# Substitutions in a nanobody against a Roadblock/LAMTOR2 domain protein

The target was a Roadblock/LAMTOR2 domain-containing protein from Pleurotus: MSTPEIDHTLSLLSSHRTVLGYVVLSRGHPHGIVRQSGVIFDGEHGRKYAIAIGKIMESVQSSLEDLSDDPNGGDEVRFLRIRTKRHEIMVSPDDKYLLAVLHDPAS

Starting nanobody, numbered sequentially rather than by an antibody scheme: QWQLVESGGGLVQAGGSLRLSCTASGFPVDNNLMGWYRQTAGNEREWVAFILPSGFILYADSVKGRFTISRDNAKNTVYLQMNSLKPEDTAVYYCAAISISSMQASWGQGTPVTVSS

Modelled complex:
Amino acid sequence: MSTPEIDHTLSLLSSHRTVLGYVVLSRGHPHGIVRQSGVIFDGEHGRKYAIAIGKIMESVQSSLEDLSDDPNGGDEVRFLRIRTKRHEIMVSPDDKYLLAVLHDPAS
Amino acid sequence: QWQLVESGGGLVQAGGSLRLSCTASGFPVDNNLMGWYRQTAGNEREWVAFILPSGFILYADSVKGRFTISRDNAKNTVYLQMNSLKPEDTAVYYCAAISISSMQASWGQGTPVTVSS
Repeated sequence: MSTPEIDHTLSLLSSHRTVLGYVVLSRGHPHGIVRQSGVIFDGEHGRKYAIAIGKIMESVQSSLEDLSDDPNGGDEVRFLRIRTKRHEIMVSPDDKYLLAVLHDPAS
Repeated sequence: QWQLVESGGGLVQAGGSLRLSCTASGFPVDNNLMGWYRQTAGNEREWVAFILPSGFILYADSVKGRFTISRDNAKNTVYLQMNSLKPEDTAVYYCAAISISSMQASWGQGTPVTVSS
């Protein structure tokens, strides 16, 4: 196979019937879009949506860190799942990036 | 360093079952995209199943309803339960871990499965 495994895996994910799209964002401020797929992330609205997801993830992480008195340890988000009126957003953060997958849980 | 070790392969009659295991070291399985692939004698490596950190699971159409991916975070192990096996399932099965941060995959050595008719 000449296709990098990460790109192949993301392609499989985006081809699933219930998946509306995905985005890979850089961590930090401002968020950069590293990869994307799906009509929901196209255009200016799609860019704003992707960036908003990143901001939400970092806000949750920051709030958990603010609760910690221990300089060695705040809790870390392992994943974040958000069910909205329209979709479910599954966020998998990592050290440098986060993967957000939008899917339709009713399908 | 990241390492993956598959086990549980073997010879089984059609209609039978096997459970494959993939034990990881160097990283937690529940913090990465984990998957199973297989490669037949025709030199095609094909995707079988994967599981996201969230627990979201996807299967290839050819195995849906017969195979189940799962994980045991305490043992840092991912499983592939293979039921109703067919001769077409004969392959070397590989475990893969996909790191979003490094944009790289890590592979195990493979475990052979032979399904006799």

All structures and binding effects described here were computed, not measured.

## Round 1: S101D

Binder S101, in CDR3, hydrogen-bonded to target D94 and to the backbone of target D95 and K96. Aspartate here was predicted to impair binding severely, so the starting sequence remained the working design. The variant could not be placed reliably on the target, which left no contacts to explain the result.

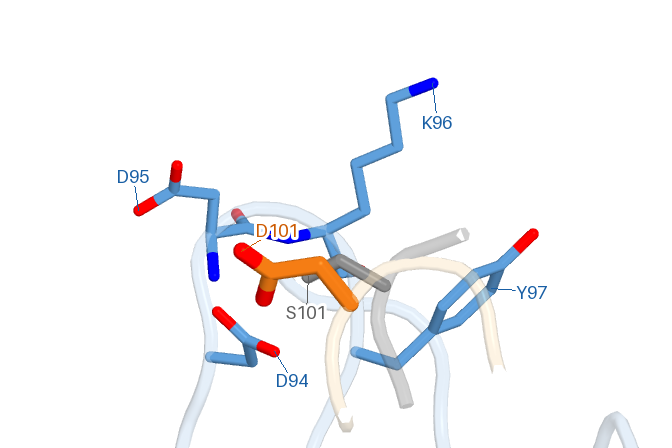
S101D overlaid on the earlier pose, with the old side chain gray, the new one orange and target D94, D95, K96 and Y97 blue. In every panel, a dashed line is a polar contact in that particular model; the text goes by what most predictions agree on, which may be fewer bonds.

## Round 2: Q104S/A105V

In CDR3, Q104 had no steady contact with the target, while A105 rested against target E5. The double substitution was more likely to bind, by the model, and became the working design.

S104 grazed target I6, and V105 stayed against E5. Elsewhere, binder L52 gained target V101 and binder F56 lost target L13. Valine may cover the target helix better than alanine, but neither substitution was tested alone.

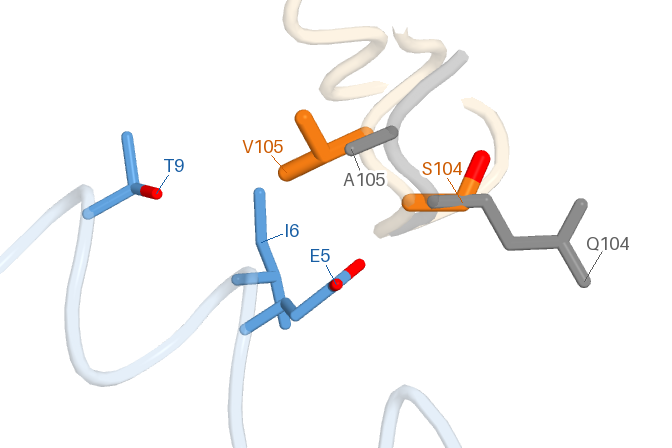
Q104S/A105V beside target E5, I6 and T9.

## Round 3: S54D

S54, in CDR2, lay against target F79. Predicted binding was about the same with aspartate, and serine stayed. D54 touched target F79, R81 and M90 and made a backbone hydrogen bond to R81. Losses elsewhere, including the salt bridge between binder D30 and target R78, may have offset these gains.

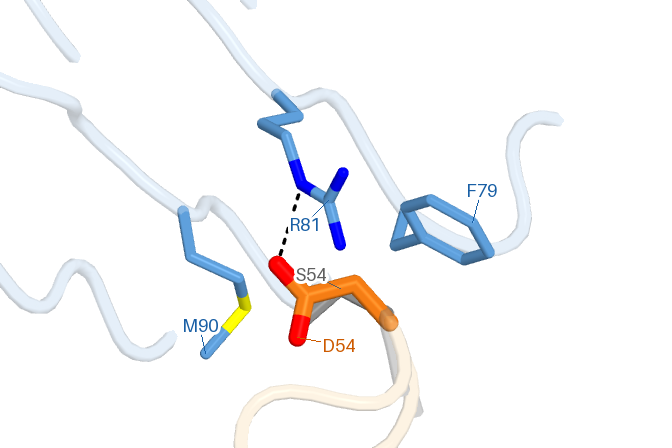
S54D with target F79, R81 and M90.

## Round 4: S54E

The same serine beside target F79 became glutamate. This was predicted to impair binding and was dropped. E54 contacted target F79 and M90 and hydrogen-bonded to S92, but binder S101 lost its bonds to the backbone of target D95 and K96. Since aspartate had been tolerated, length seemed a likelier cause than charge.

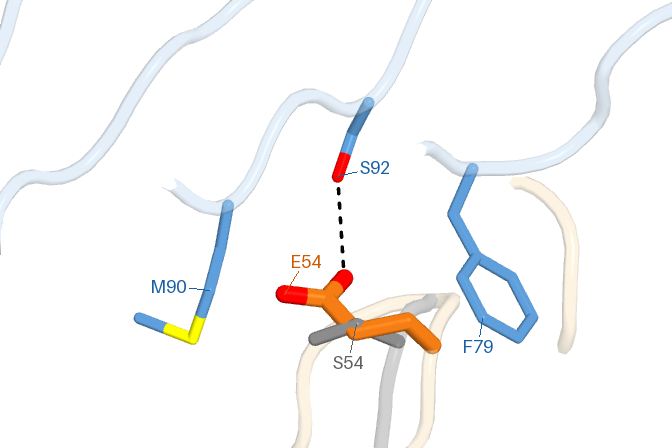
S54E with target F79, M90 and S92.

## Round 5: S99K

S99, in CDR3, only brushed target I6 and D94. The lysine variant was about as likely to bind, by the model, and was not adopted. K99 found no lasting partner, which suggested that its positive charge gained little from the acidic target loop nearby.

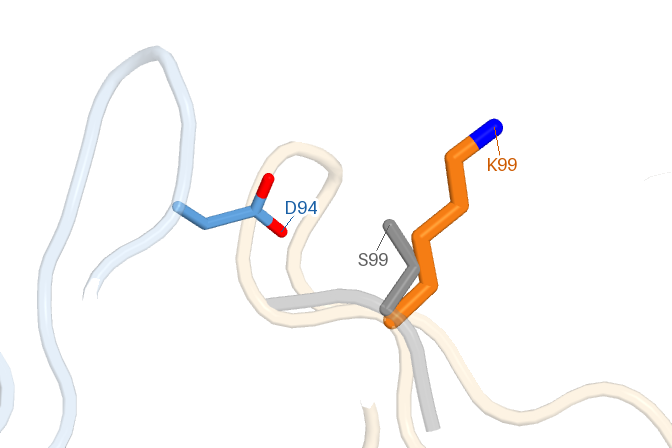
S99K near target D94.

## Round 6: N31Q

N31, in CDR1, made glancing contact with target R78. Glutamine left predicted binding essentially unchanged, and the working design kept asparagine. The longer amide settled against R78, but extra contact with a flexible arginine was apparently worth little.

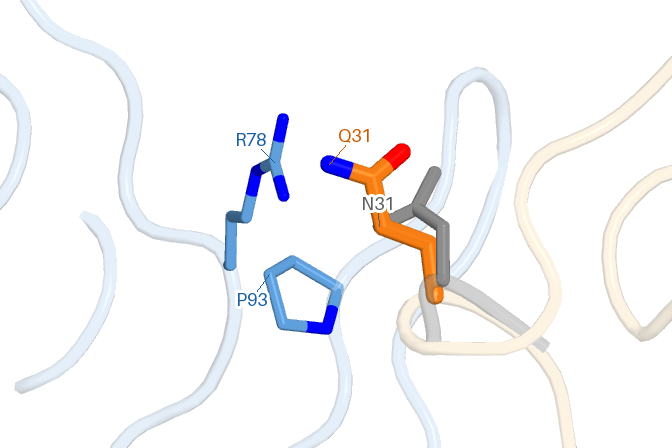
N31Q near target R78 and P93.

## Round 7: L52A

L52, in CDR2, sat against V101 on a target strand. With alanine, the nanobody was far less likely to bind, by the model, and leucine was retained. No dependable bound arrangement emerged. Shortening the side chain probably removed hydrophobic packing against the target's sheet.

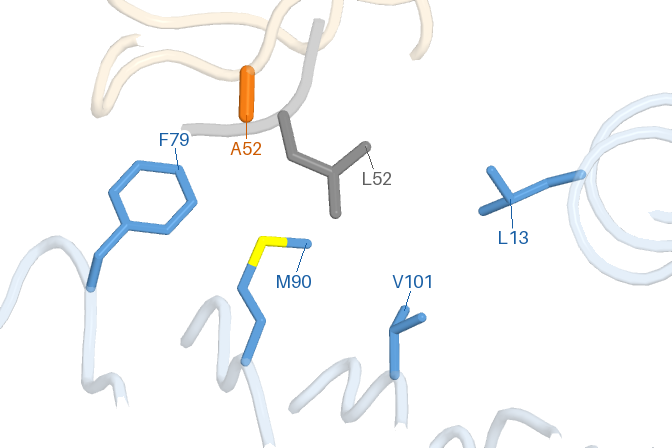
L52A with target L13, F79, M90 and V101.

## Round 8: S54F

Binder S54, next to target F79, became phenylalanine. The substitution was predicted to impair binding and was set aside. The ring reached target L13, F79, M90 and V101, while binder L52 lost V101, binder P53 lost target S92, and binder Y37 lost its hydrogen bond to target T9. The bulky residue seemed to make its contacts by displacing its neighbors.

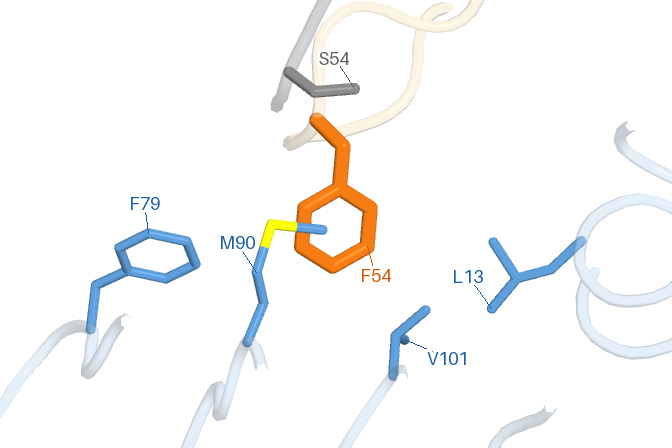
S54F with target L13, F79, M90 and V101, the old binder overlaid on the new pose.

## Round 9: S101D

Aspartate again replaced binder S101, which still hydrogen-bonded to target D94, D95 and K96, now in a design carrying Q104S/A105V. This time it was predicted to improve binding, and it entered the working design.

D101 kept a backbone hydrogen bond to target D94 and bonded to the backbone of D95, K96 and also Y97. Binder I100 gained target L98 and binder V105 gained target T9, though binder M103 lost Y97. A carboxylate can accept hydrogen bonds from several backbone amides, which may have outweighed repulsion from target D94 and D95. The contrast with round 1 suggested that this fit depended on the neighboring CDR3 substitutions.

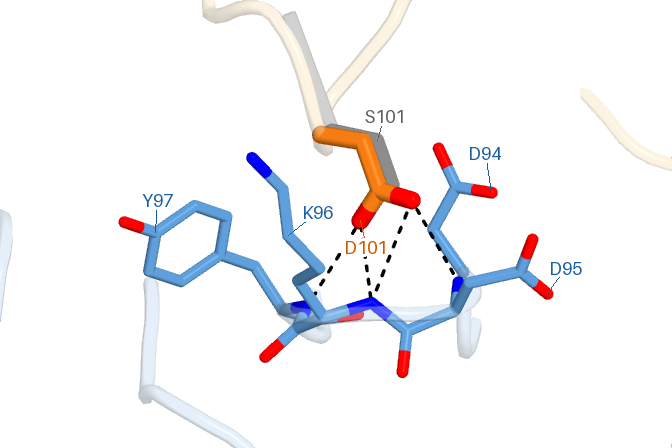
S101D with target D94, D95, K96 and Y97.

## Round 10: F50N/P53E

In CDR2, F50 covered target T9 and L12, and P53 touched target S92. By the model, the pair made binding far less likely, and it was discarded. The variant had no trustworthy placement. Losing an aromatic ring on the target helix or a rigid proline in the binder loop could each be costly, and this round did not separate them.

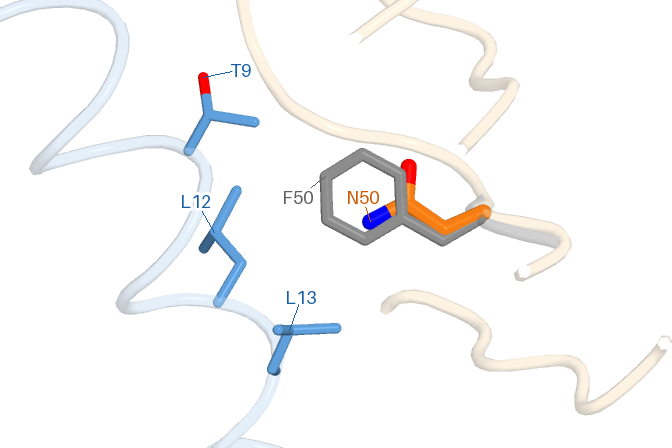
F50N overlaid on the earlier pose, with target T9, L12 and L13.

## Round 11: F56Y

F56, in CDR2, nestled among target H16, V19, M90 and H103. Tyrosine was predicted to impair binding severely and was not kept. The modelled complex became uncertain. Because tyrosine adds only a hydroxyl, the pocket may lack either room or a hydrogen-bond partner for it.

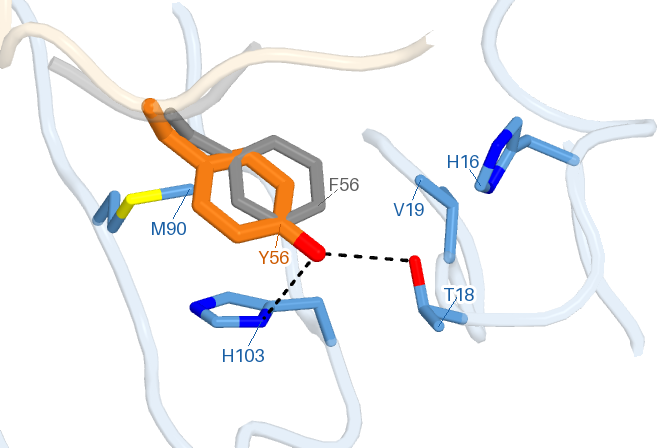
F56Y with target H16, T18, V19, M90 and H103.

## Round 12: D101K/V105F

Binder D101 held the target segment from D94 to Y97, and binder V105 lay along target E5, I6 and T9. The double variant was much less likely to bind, by the model, and the working design stood. No convincing complex formed. Lysine's side chain cannot accept hydrogen bonds from backbone amides, and phenylalanine might crowd the helix, so either or both could have been responsible.

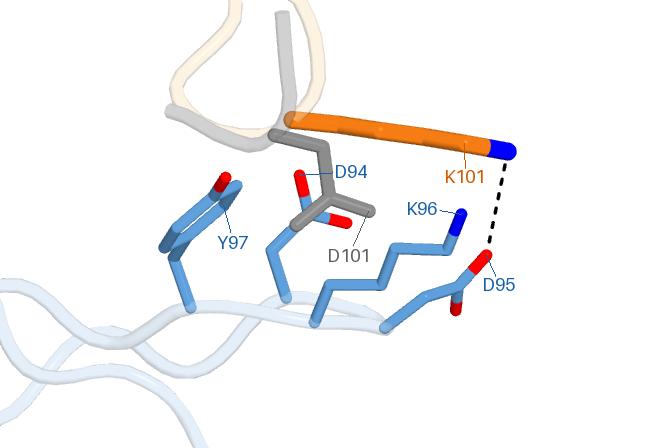
D101K with target D94, D95, K96 and Y97.

## Round 13: S54A

Binder S54 now touched target F79 and M90 and made a backbone hydrogen bond to R81. Alanine was predicted neither to improve nor to impair binding, so serine remained. A54 preserved those interactions and also leaned on R81. The hydroxyl looked dispensable, and small size best explained the results at this position.

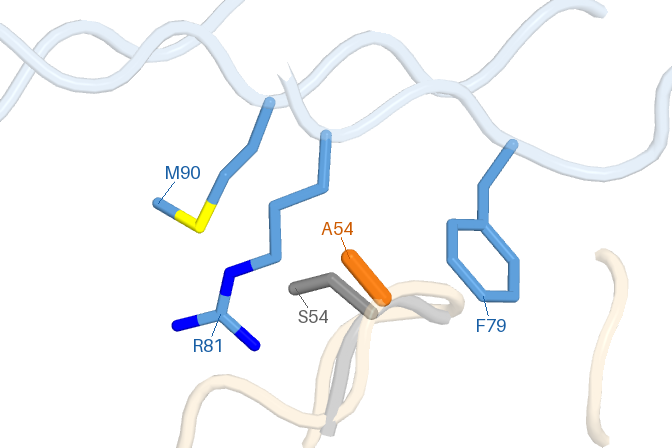
S54A with target F79, R81 and M90.

## Round 14: P53H

Binder P53, which rested on target S92, became histidine. The model rated this variant less likely to bind, and proline stayed. H53 hydrogen-bonded to S92, but binder L52 lost target V101, and binder V105 lost target I6 and T9. The new polar bond probably did not repay the lost packing.

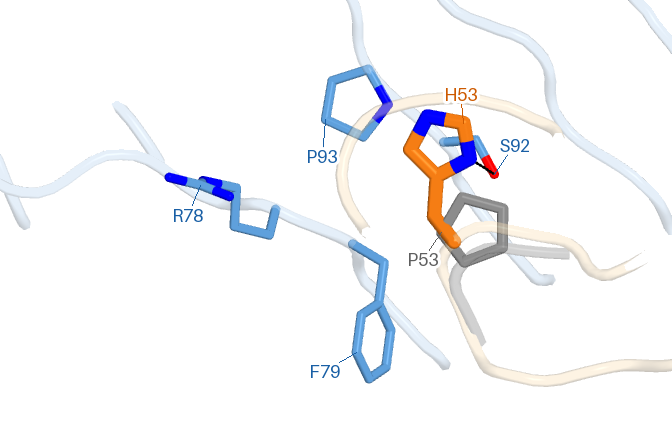
P53H with target R78, F79, S92 and P93.

## Round 15: L52Y

Tyrosine replaced binder L52, whose partner was target V101. It was predicted to impair binding and was not carried forward. Y52 contacted target M90, V101 and H103, hydrogen-bonding to the histidine. However, binder F50 came away from target T9 and L12, and binder P53 from target S92. Together with L52A, this suggested a space suited to a medium-sized hydrophobic residue.

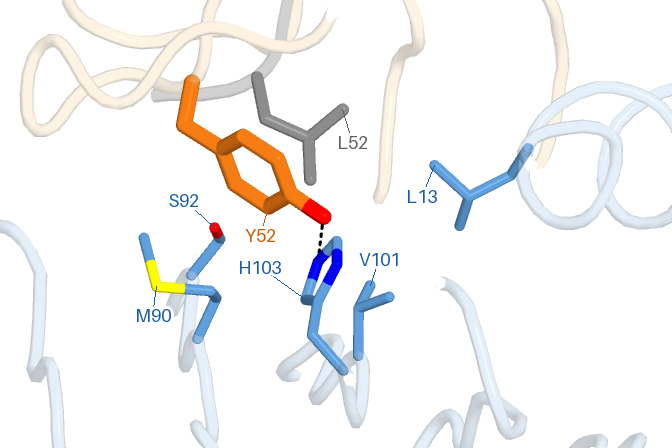
L52Y with target L13, M90, S92, V101 and H103.

## Round 16: I98V

I98, in CDR3, pressed against target I6 and T9. Valine was predicted to improve binding and joined the working design. V98 only skimmed those residues, so its contacts did not explain the gain. The smaller side chain may have let the surrounding residues sit more comfortably on the helix.

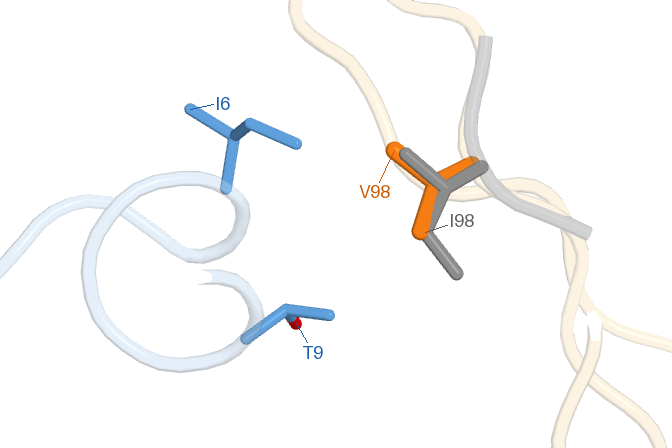
I98V beside target I6 and T9.

## Final design: I98V/S101D/Q104S/A105V

The best design combined the substitutions from rounds 2, 9 and 16. By the model, it was far more likely to bind than the starting nanobody, and its interface was predicted with confidence.

Final sequence: QWQLVESGGGLVQAGGSLRLSCTASGFPVDNNLMGWYRQTAGNEREWVAFILPSGFILYADSVKGRFTISRDNAKNTVYLQMNSLKPEDTAVYYCAAVSIDSMSVSWGQGTPVTVSS

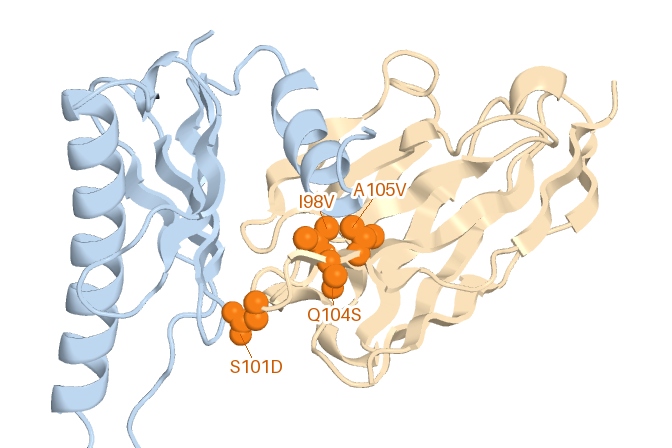
The final complex, with the target pale blue, the binder pale orange and the I98V/S101D/Q104S/A105V side chains as orange spheres.

## What this target wants from a binder

The predictions favored a closely fitted hydrophobic CDR2: F50 on target T9 and L12, L52 on target V101, P53 on target S92, and F56 among target H16, V19, M90 and H103. Binder position 54 needed a compact side chain, with serine, alanine and aspartate all tolerated.

In CDR3, they favored valine at 98, the S104/V105 pair beside the target helix and, with that pair present, aspartate at 101 engaging the target backbone from D95 to Y97. The substitutions tried at binder positions 31 and 99 made little difference.

The predictions argued against shrinking binder L52, adding a hydroxyl to F56, and the pairs F50N/P53E and D101K/V105F. They also disfavored long or bulky replacements at binder positions 52 to 54, which made new local contacts at the expense of existing ones elsewhere.